Student: The target is a gamma-glutamylcyclotransferase family protein from Gammaproteobacteria, and the site is a patch of strands and adjoining loops. The binder is a nanobody, numbered sequentially rather than by an antibody scheme.

Target sequence: MSRTLREQVFVYGTLRRGGSNHRLLRDARLLGAHRTDPVFAMLDVGPYPGVVNGGETAIQGEVYAVTPAQFRELDALEDYPRTYTRQRIATPWGEAWIYLYRPRGQRLPQVPTGDWFHSSRR

Starting nanobody: EVQLVESGGGLVQPGGSLTLSCAASGSTFSEYAIAWYRQAPGKKRELVAGMHPFGNAGLMDSVKGRFTISRDNAKNSVYLQMNSLRAEDTAVYYCAASGPGVDGPNYWGQGTLVTVSS

Here is the predicted structure of the unmutated complex.
Amino acid sequence: MSRTLREQVFVYGTLRRGGSNHRLLRDARLLGAHRTDPVFAMLDVGPYPGVVNGGETAIQGEVYAVTPAQFRELDALEDYPRTYTRQRIATPWGEAWIYLYRPRGQRLPQVPTGDWFHSSRR
Amino acid sequence: EVQLVESGGGLVQPGGSLTLSCAASGSTFSEYAIAWYRQAPGKKRELVAGMHPFGNAGLMDSVKGRFTISRDNAKNSVYLQMNSLRAEDTAVYYCAASGPGVDGPNYWGQGTLVTVSS
């Protein structure tokens, strides 16, 4: 039997430690904190953030190794692929998935720190 | 506990190649993720490549296609193969190890200087 392939996810919002949805990751292995390259923008969607490509913001988050079941739960939480898509980024622990918000033409405030919990959390 | 020693840095012309090595000592090397970082003069330290113990690898976009990271658990070593080197690759390169459950890398090597110059 091969070793279980563990996807890695980078979470930057309500799934982080202290966030309202962190319980979905309580049994997942935390690899560590990470700040991305400054190639994104973080949008304030209201109760949660959304990251999009094409800005100049580095995003603060946490990287977890997840089981297939945990990954499916994350996809369901993010309404993937409708509300959020995902892509890979480099981390110190290899590639990880980041969920990217799909704006529907709305103008949303930005979180210029790139850190949902640092300066503008609601 | 893990101790890390980098080697393989040096002076190379643009377009050239170098292989950096990170030799690790410690009882649990095979459980650690190993990453390469670099720091150019006057710039922040930045991630170059990361590698999970089980082989998942990630490279920053600016080095994809030119650099390769590999791991040999039997030799407690991680390698960064750097091809098609450019002046902007000039930096001190650091090997870093990440243990389970800690924020970010928690063991660092001393660094090895790579200079890309005519």

Tutor: Every structure and outcome we discuss is computed, not measured. Each candidate is compared with the parent sequence, the best design so far.

Student: Binder Asp103, in CDR3, forms a salt bridge with target Arg17 and rests against target Ala33. Does Asp103Pro weaken the hold?

Tutor: Yes, the predicted hold is far weaker, with no reliable placement of the binder. Losing the salt bridge may be more than this interface can bear.

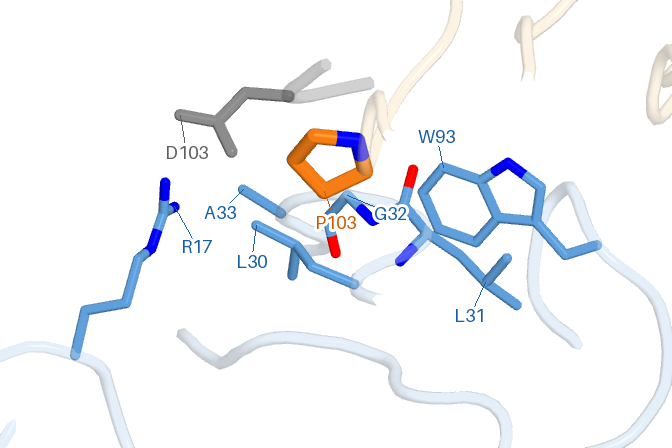
Asp103Pro on the parent's pose, with the old side chain gray, the new one orange, and target residues including Arg17 and Ala33 blue. In every panel, a dashed line is a polar contact in that particular model; the description keeps to bonds found in a majority of the models.

Student: In CDR2, Asn56 lies against target Gly94 and Glu95, hydrogen bonding to the latter's backbone. Is Asn56Ser a gain-of-affinity substitution?

Tutor: No, predicted affinity falls sharply, and the binding position becomes uncertain. Serine is probably too short to reach that backbone.

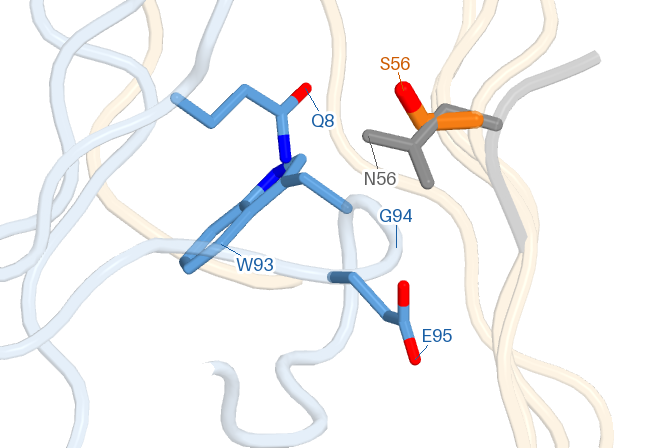
Asn56Ser on the parent's pose, beside target Gly94 and Glu95.

Student: Gly58, also in CDR2, grazes target Ala90, Gly94 and Glu95. Does the Gly58Trp candidate hold on as well as before?

Tutor: No, it is predicted to hold far less well. No convincing complex emerges, perhaps because the bulky indole has no room against the target loop.

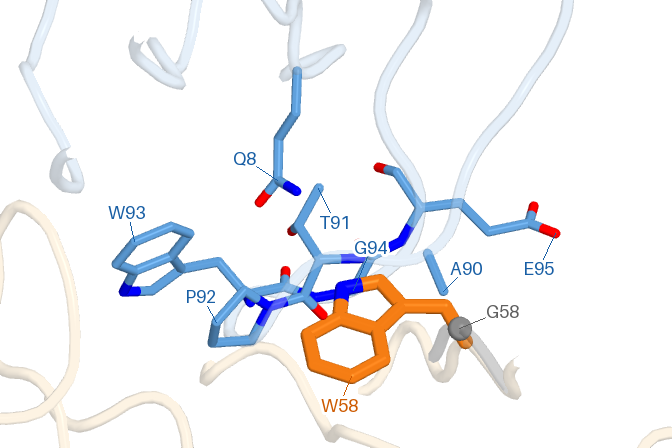
Gly58Trp on the parent's pose, with target Ala90 through Glu95.

Student: Ser98 in CDR3 sits against target Trp93 and hydrogen bonds to it. Does Ser98Gly loosen the hold?

Tutor: Yes, the modelled hold is much looser, without a dependable pose. Glycine removes the bonding hydroxyl and may also make CDR3 too flexible.

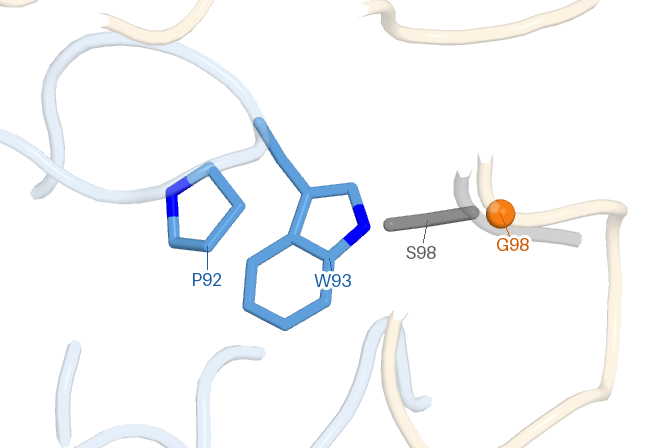
Ser98Gly with target Pro92 and Trp93.

Student: Phe54 in CDR2 leans on target Arg3. Does Phe54Glu raise affinity?

Tutor: Yes, predicted affinity improves, and this becomes the parent sequence. Glu54 only brushes target Ser2 and Thr4. Binder Met51 gains a backbone hydrogen bond with target Pro92, although binder Asn56 loses its packing against target Glu95, and binder Glu46 comes near the like-charged target Asp37. Glutamate may suit the target's polar N-terminal stretch better than an aromatic ring does.

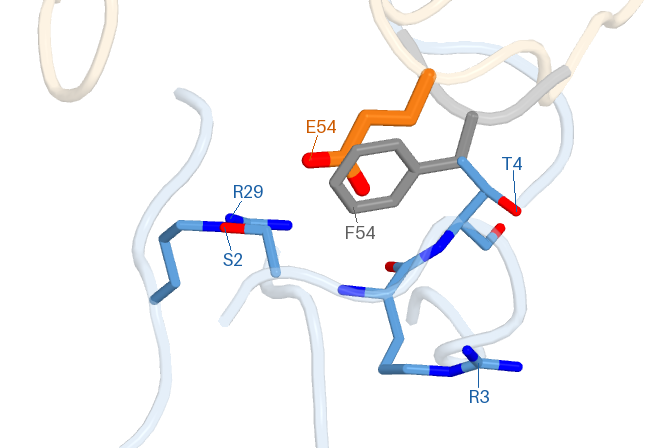
Phe54Glu with target Ser2, Arg3 and Thr4.

Student: Leu59 in CDR2 makes slight contact with target Ala90. Does Leu59Lys preserve the hold?

Tutor: No, it is expected to hold less well. Lysine keeps that slight contact, and binder His52 gains a backbone hydrogen bond with target Trp93, so the contacts don't explain the decline.

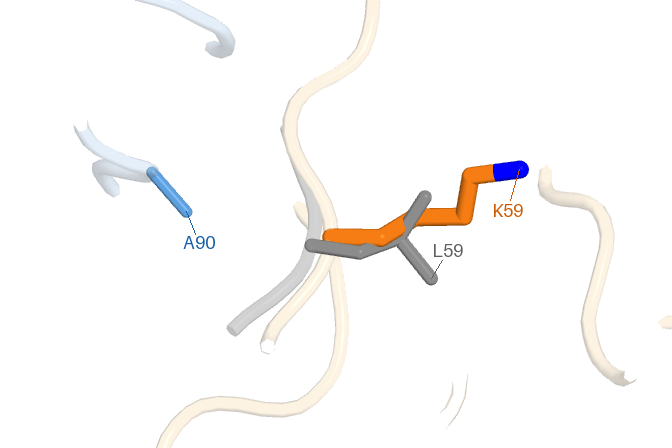
Leu59Lys beside target Ala90.

Student: In this parent sequence, binder Asp103 pairs with target Arg17, rests against target Ala33 and hydrogen bonds to that alanine's backbone. Does Asp103Pro reduce the hold here?

Tutor: No, the predicted hold becomes firmer, and proline is carried forward with Glu54. Pro103 nestles against target Leu30. Binder Ser98 hydrogen bonds to target Trp93, as it does in the starting design, and the backbones of binder Gly99 and Gly104 bond to target Arg29 and Leu31, respectively. Binder Met51 loses its bond to target Pro92. Proline plausibly sets CDR3 along the target strand. Since the same substitution does badly alongside Phe54, its benefit appears to depend on the change at position 54.

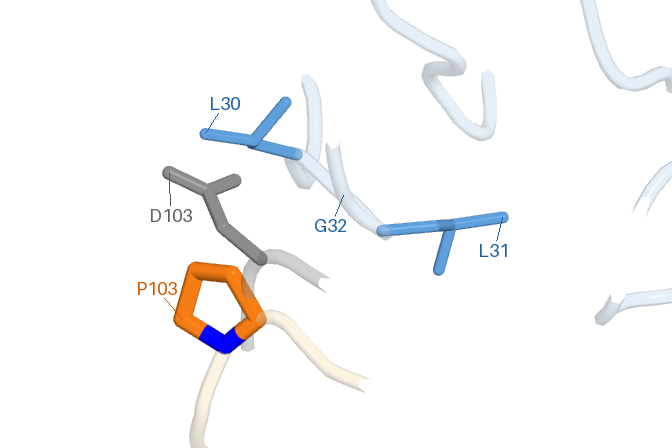
Asp103Pro with target Leu30, Leu31 and Gly32, the old binder laid onto the new pose.

Student: Binder Gly58 still skims target Ala90, Gly94 and Glu95. Is Gly58Thr a gain-of-affinity substitution?

Tutor: No, computed affinity drops steeply, leaving no trustworthy pose. Even a modest branched side chain seems to crowd this spot.

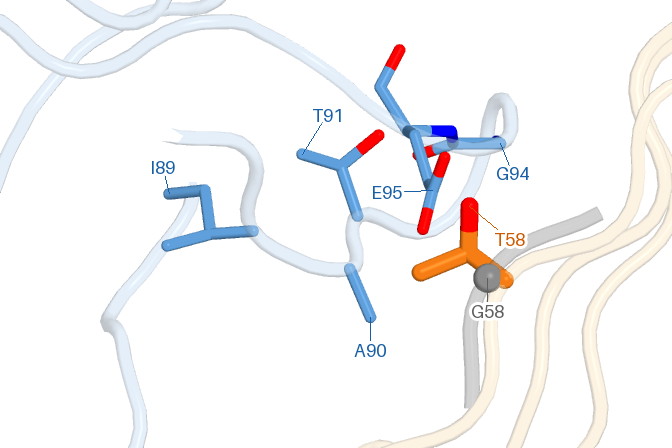
Gly58Thr on the parent's pose, near target Ala90, Gly94 and Glu95.

Student: Binder Pro103 rests on target Leu30. Does the Pro103Asn candidate hold on equally well?

Tutor: No, its predicted hold is far weaker. Asparagine merely grazes target Arg17 and Ala33, and the hydrogen bonds from binder Ser98, Gly99 and Gly104 disappear. Binder Leu47 and His52 gain packing against target Ala90 and Trp93, respectively, but that apparently cannot replace the CDR3 arrangement that proline supports.

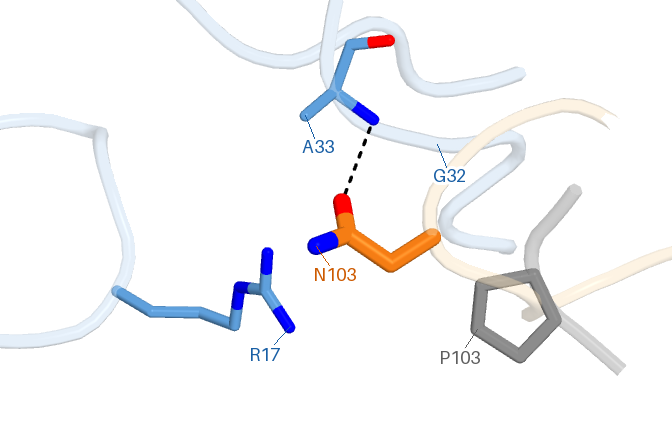
Pro103Asn with target Arg17 and Ala33, the old binder laid onto the new pose.

Student: What about Gly58Pro, at the binder glycine lightly touching target Ala90, Gly94 and Glu95? Does it weaken the hold?

Tutor: Yes, greatly, in the prediction, and the binder has no clear placement. Tryptophan, threonine and proline all fare badly here, suggesting a need for glycine's small size or backbone freedom.

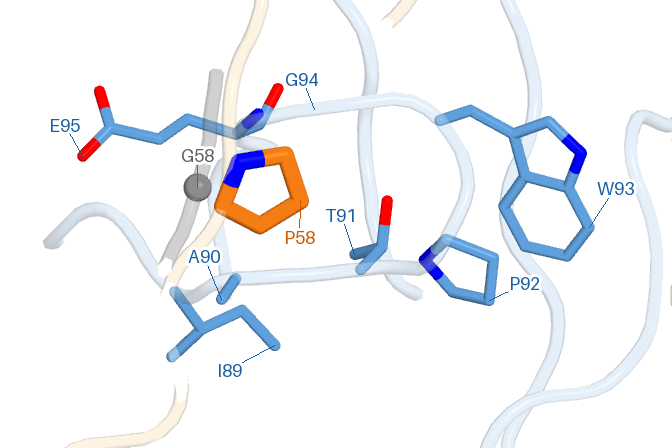
Gly58Pro on the parent's pose, with target Ile89 through Glu95.

Student: Ala35 in CDR1 fits against target Pro92. Does Ala35Phe increase affinity?

Tutor: No, predicted affinity is much lower, with no credible complex. The phenyl ring probably fills space that the target's proline needs.

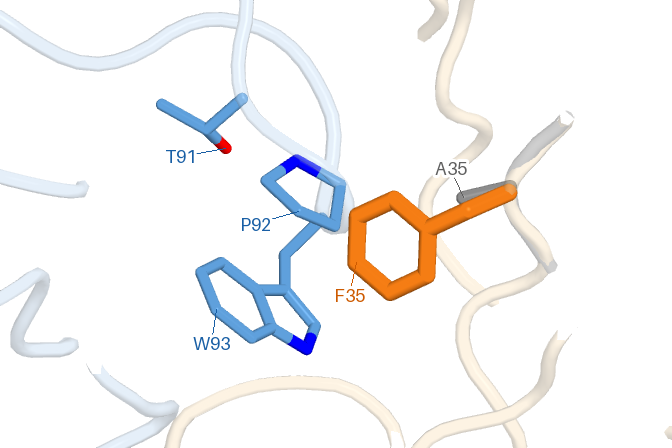
Ala35Phe on the parent's pose, facing target Thr91, Pro92 and Trp93.

Student: Pro103Glu replaces the binder proline lying against target Leu30. Does this candidate hold on as well as before?

Tutor: No, the modelled hold is weaker. Glutamate forms a salt bridge with target Arg17, and binder His52 settles against target Trp93, but binder Ser98 and Gly99 lose their hydrogen bonds. The charge pair may explain why glutamate costs less than asparagine, while proline's shaping of the loop seems worth more in this background.

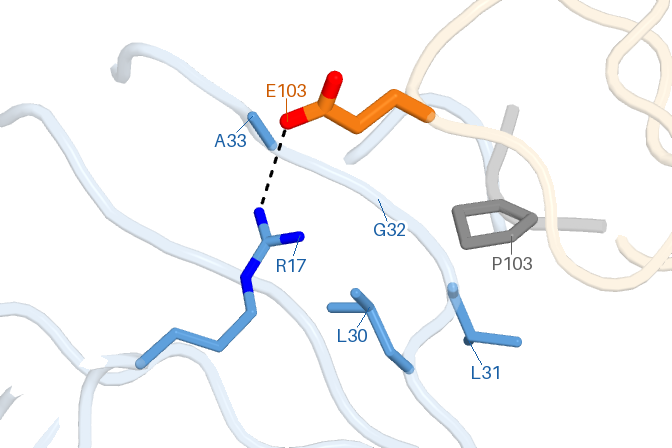
Pro103Glu with target Arg17 and Leu30 through Ala33.

Student: His52 in CDR2 has glancing contacts with target Leu5, Gln8, Trp93 and Gly94. Does His52Ser reduce the hold?

Tutor: No, the predicted hold is about the same, and the parent sequence stays. Serine keeps those light contacts except with Leu5, so the histidine ring probably contributes little.

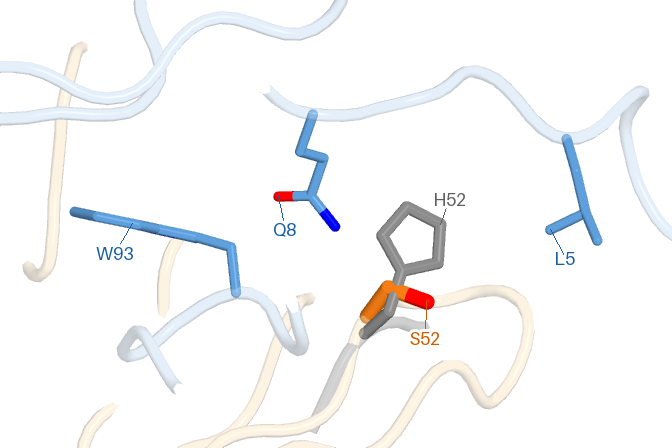
His52Ser with target Leu5, Gln8 and Trp93.

Student: Is His52Tyr, at that same loosely touching histidine, a gain-of-affinity substitution?

Tutor: No, computed affinity falls a long way, and the pose is unresolved. A space that accepts serine or histidine may be too tight for tyrosine.

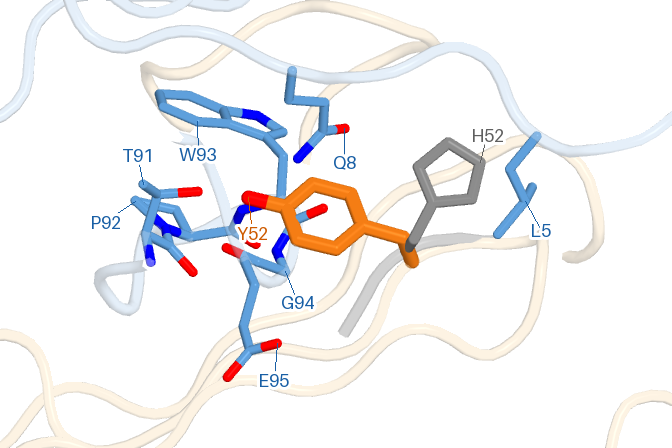
His52Tyr on the parent's pose, near target Leu5, Gln8, Trp93 and Gly94.

Student: And with His52Asn, where the histidine brushes those same four target residues, does the binder hold on as well?

Tutor: Yes, and even better by prediction, so Asn52 joins the parent sequence. It hydrogen bonds to target Gln8. Its amide seems to reach a partner that serine only grazes, without the bulk of a ring.

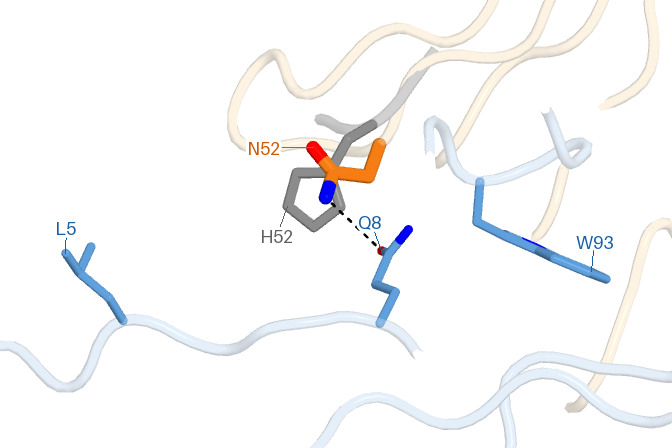
His52Asn with target Leu5, Gln8 and Trp93.

Student: Gly99 in CDR3 has no consistent target contact in this parent sequence. Does Gly99Asp loosen the hold?

Tutor: Yes, the predicted hold is reduced. Aspartate only skims target Leu31. It may restrict the loop while adding a charge that finds no partner.

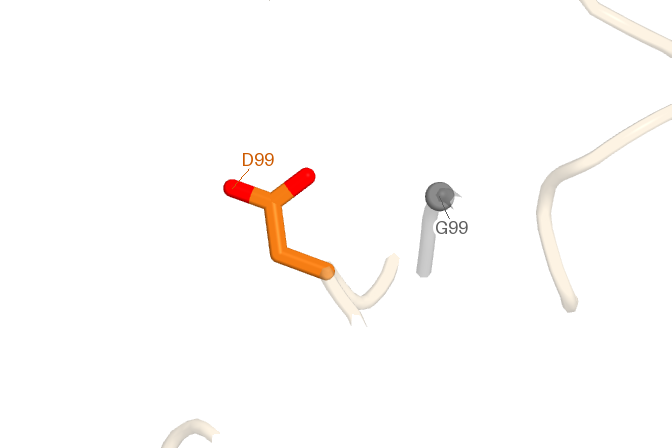
Gly99Asp, with no target residue close enough to draw.

Student: Binder Leu59 just reaches target Ala90. Does Leu59Asp improve affinity?

Tutor: No, predicted affinity is far lower. Aspartate makes no lasting target contact, the binder shifts, and its Glu46 is no longer near target Asp37. Both charged replacements do worse, so leucine may support the binder's own structure, though the contacts don't establish that.

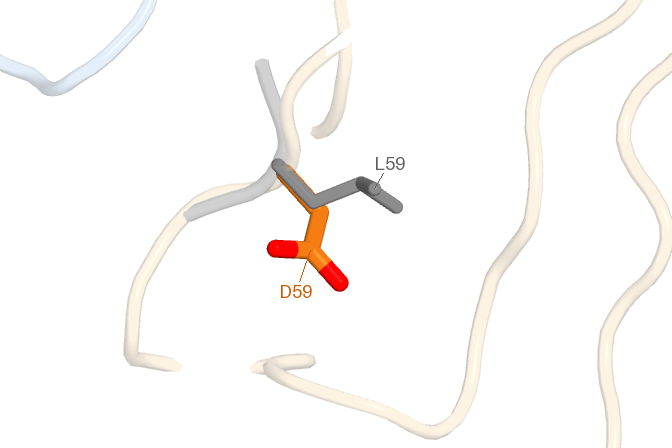
Leu59Asp, the old binder laid onto the new pose, with no target residue close enough to draw.

Student: Which candidate ranks best overall?

Tutor: The one carrying His52Asn, Phe54Glu and Asp103Pro. It is predicted to bind far better than the starting nanobody, with a confidently modelled interface.

Its sequence: EVQLVESGGGLVQPGGSLTLSCAASGSTFSEYAIAWYRQAPGKKRELVAGMNPEGNAGLMDSVKGRFTISRDNAKNSVYLQMNSLRAEDTAVYYCAASGPGVPGPNYWGQGTLVTVSS

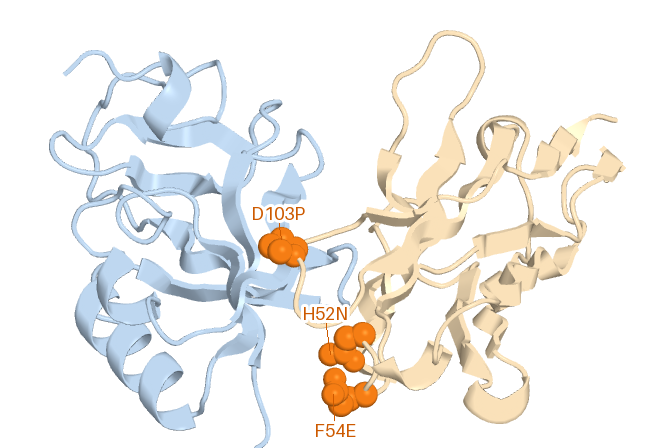
The whole final complex, target pale blue and binder pale orange, with the side chains from His52Asn, Phe54Glu and Asp103Pro as orange spheres.

Student: What does this target want from a binder?

Tutor: The predictions favor a close fit around the target loop bearing Pro92 and Trp93. Binder Ala33, Ser98 and Pro105 meet the tryptophan, while binder Ala35 and Leu47 meet the proline. Framework Met60 adds packing against target Asp37 and Ala90.

They also favor compact hydrogen-bonding side chains on the binder: Asn52 for target Gln8, Asn56 for the backbone of target Glu95, and Ser98 for target Trp93. Glutamate is preferred to phenylalanine at binder position 54. With it in place, proline is preferred at 103, where it meets target Leu30 and neighboring binder Gly104 bonds to the target strand.

On the binder, the predictions argue for keeping Gly58, Leu59 and Gly99, and against large aromatic rings at 35 or 52, trimming Asn56 or Ser98, or trading Pro103 for a salt bridge.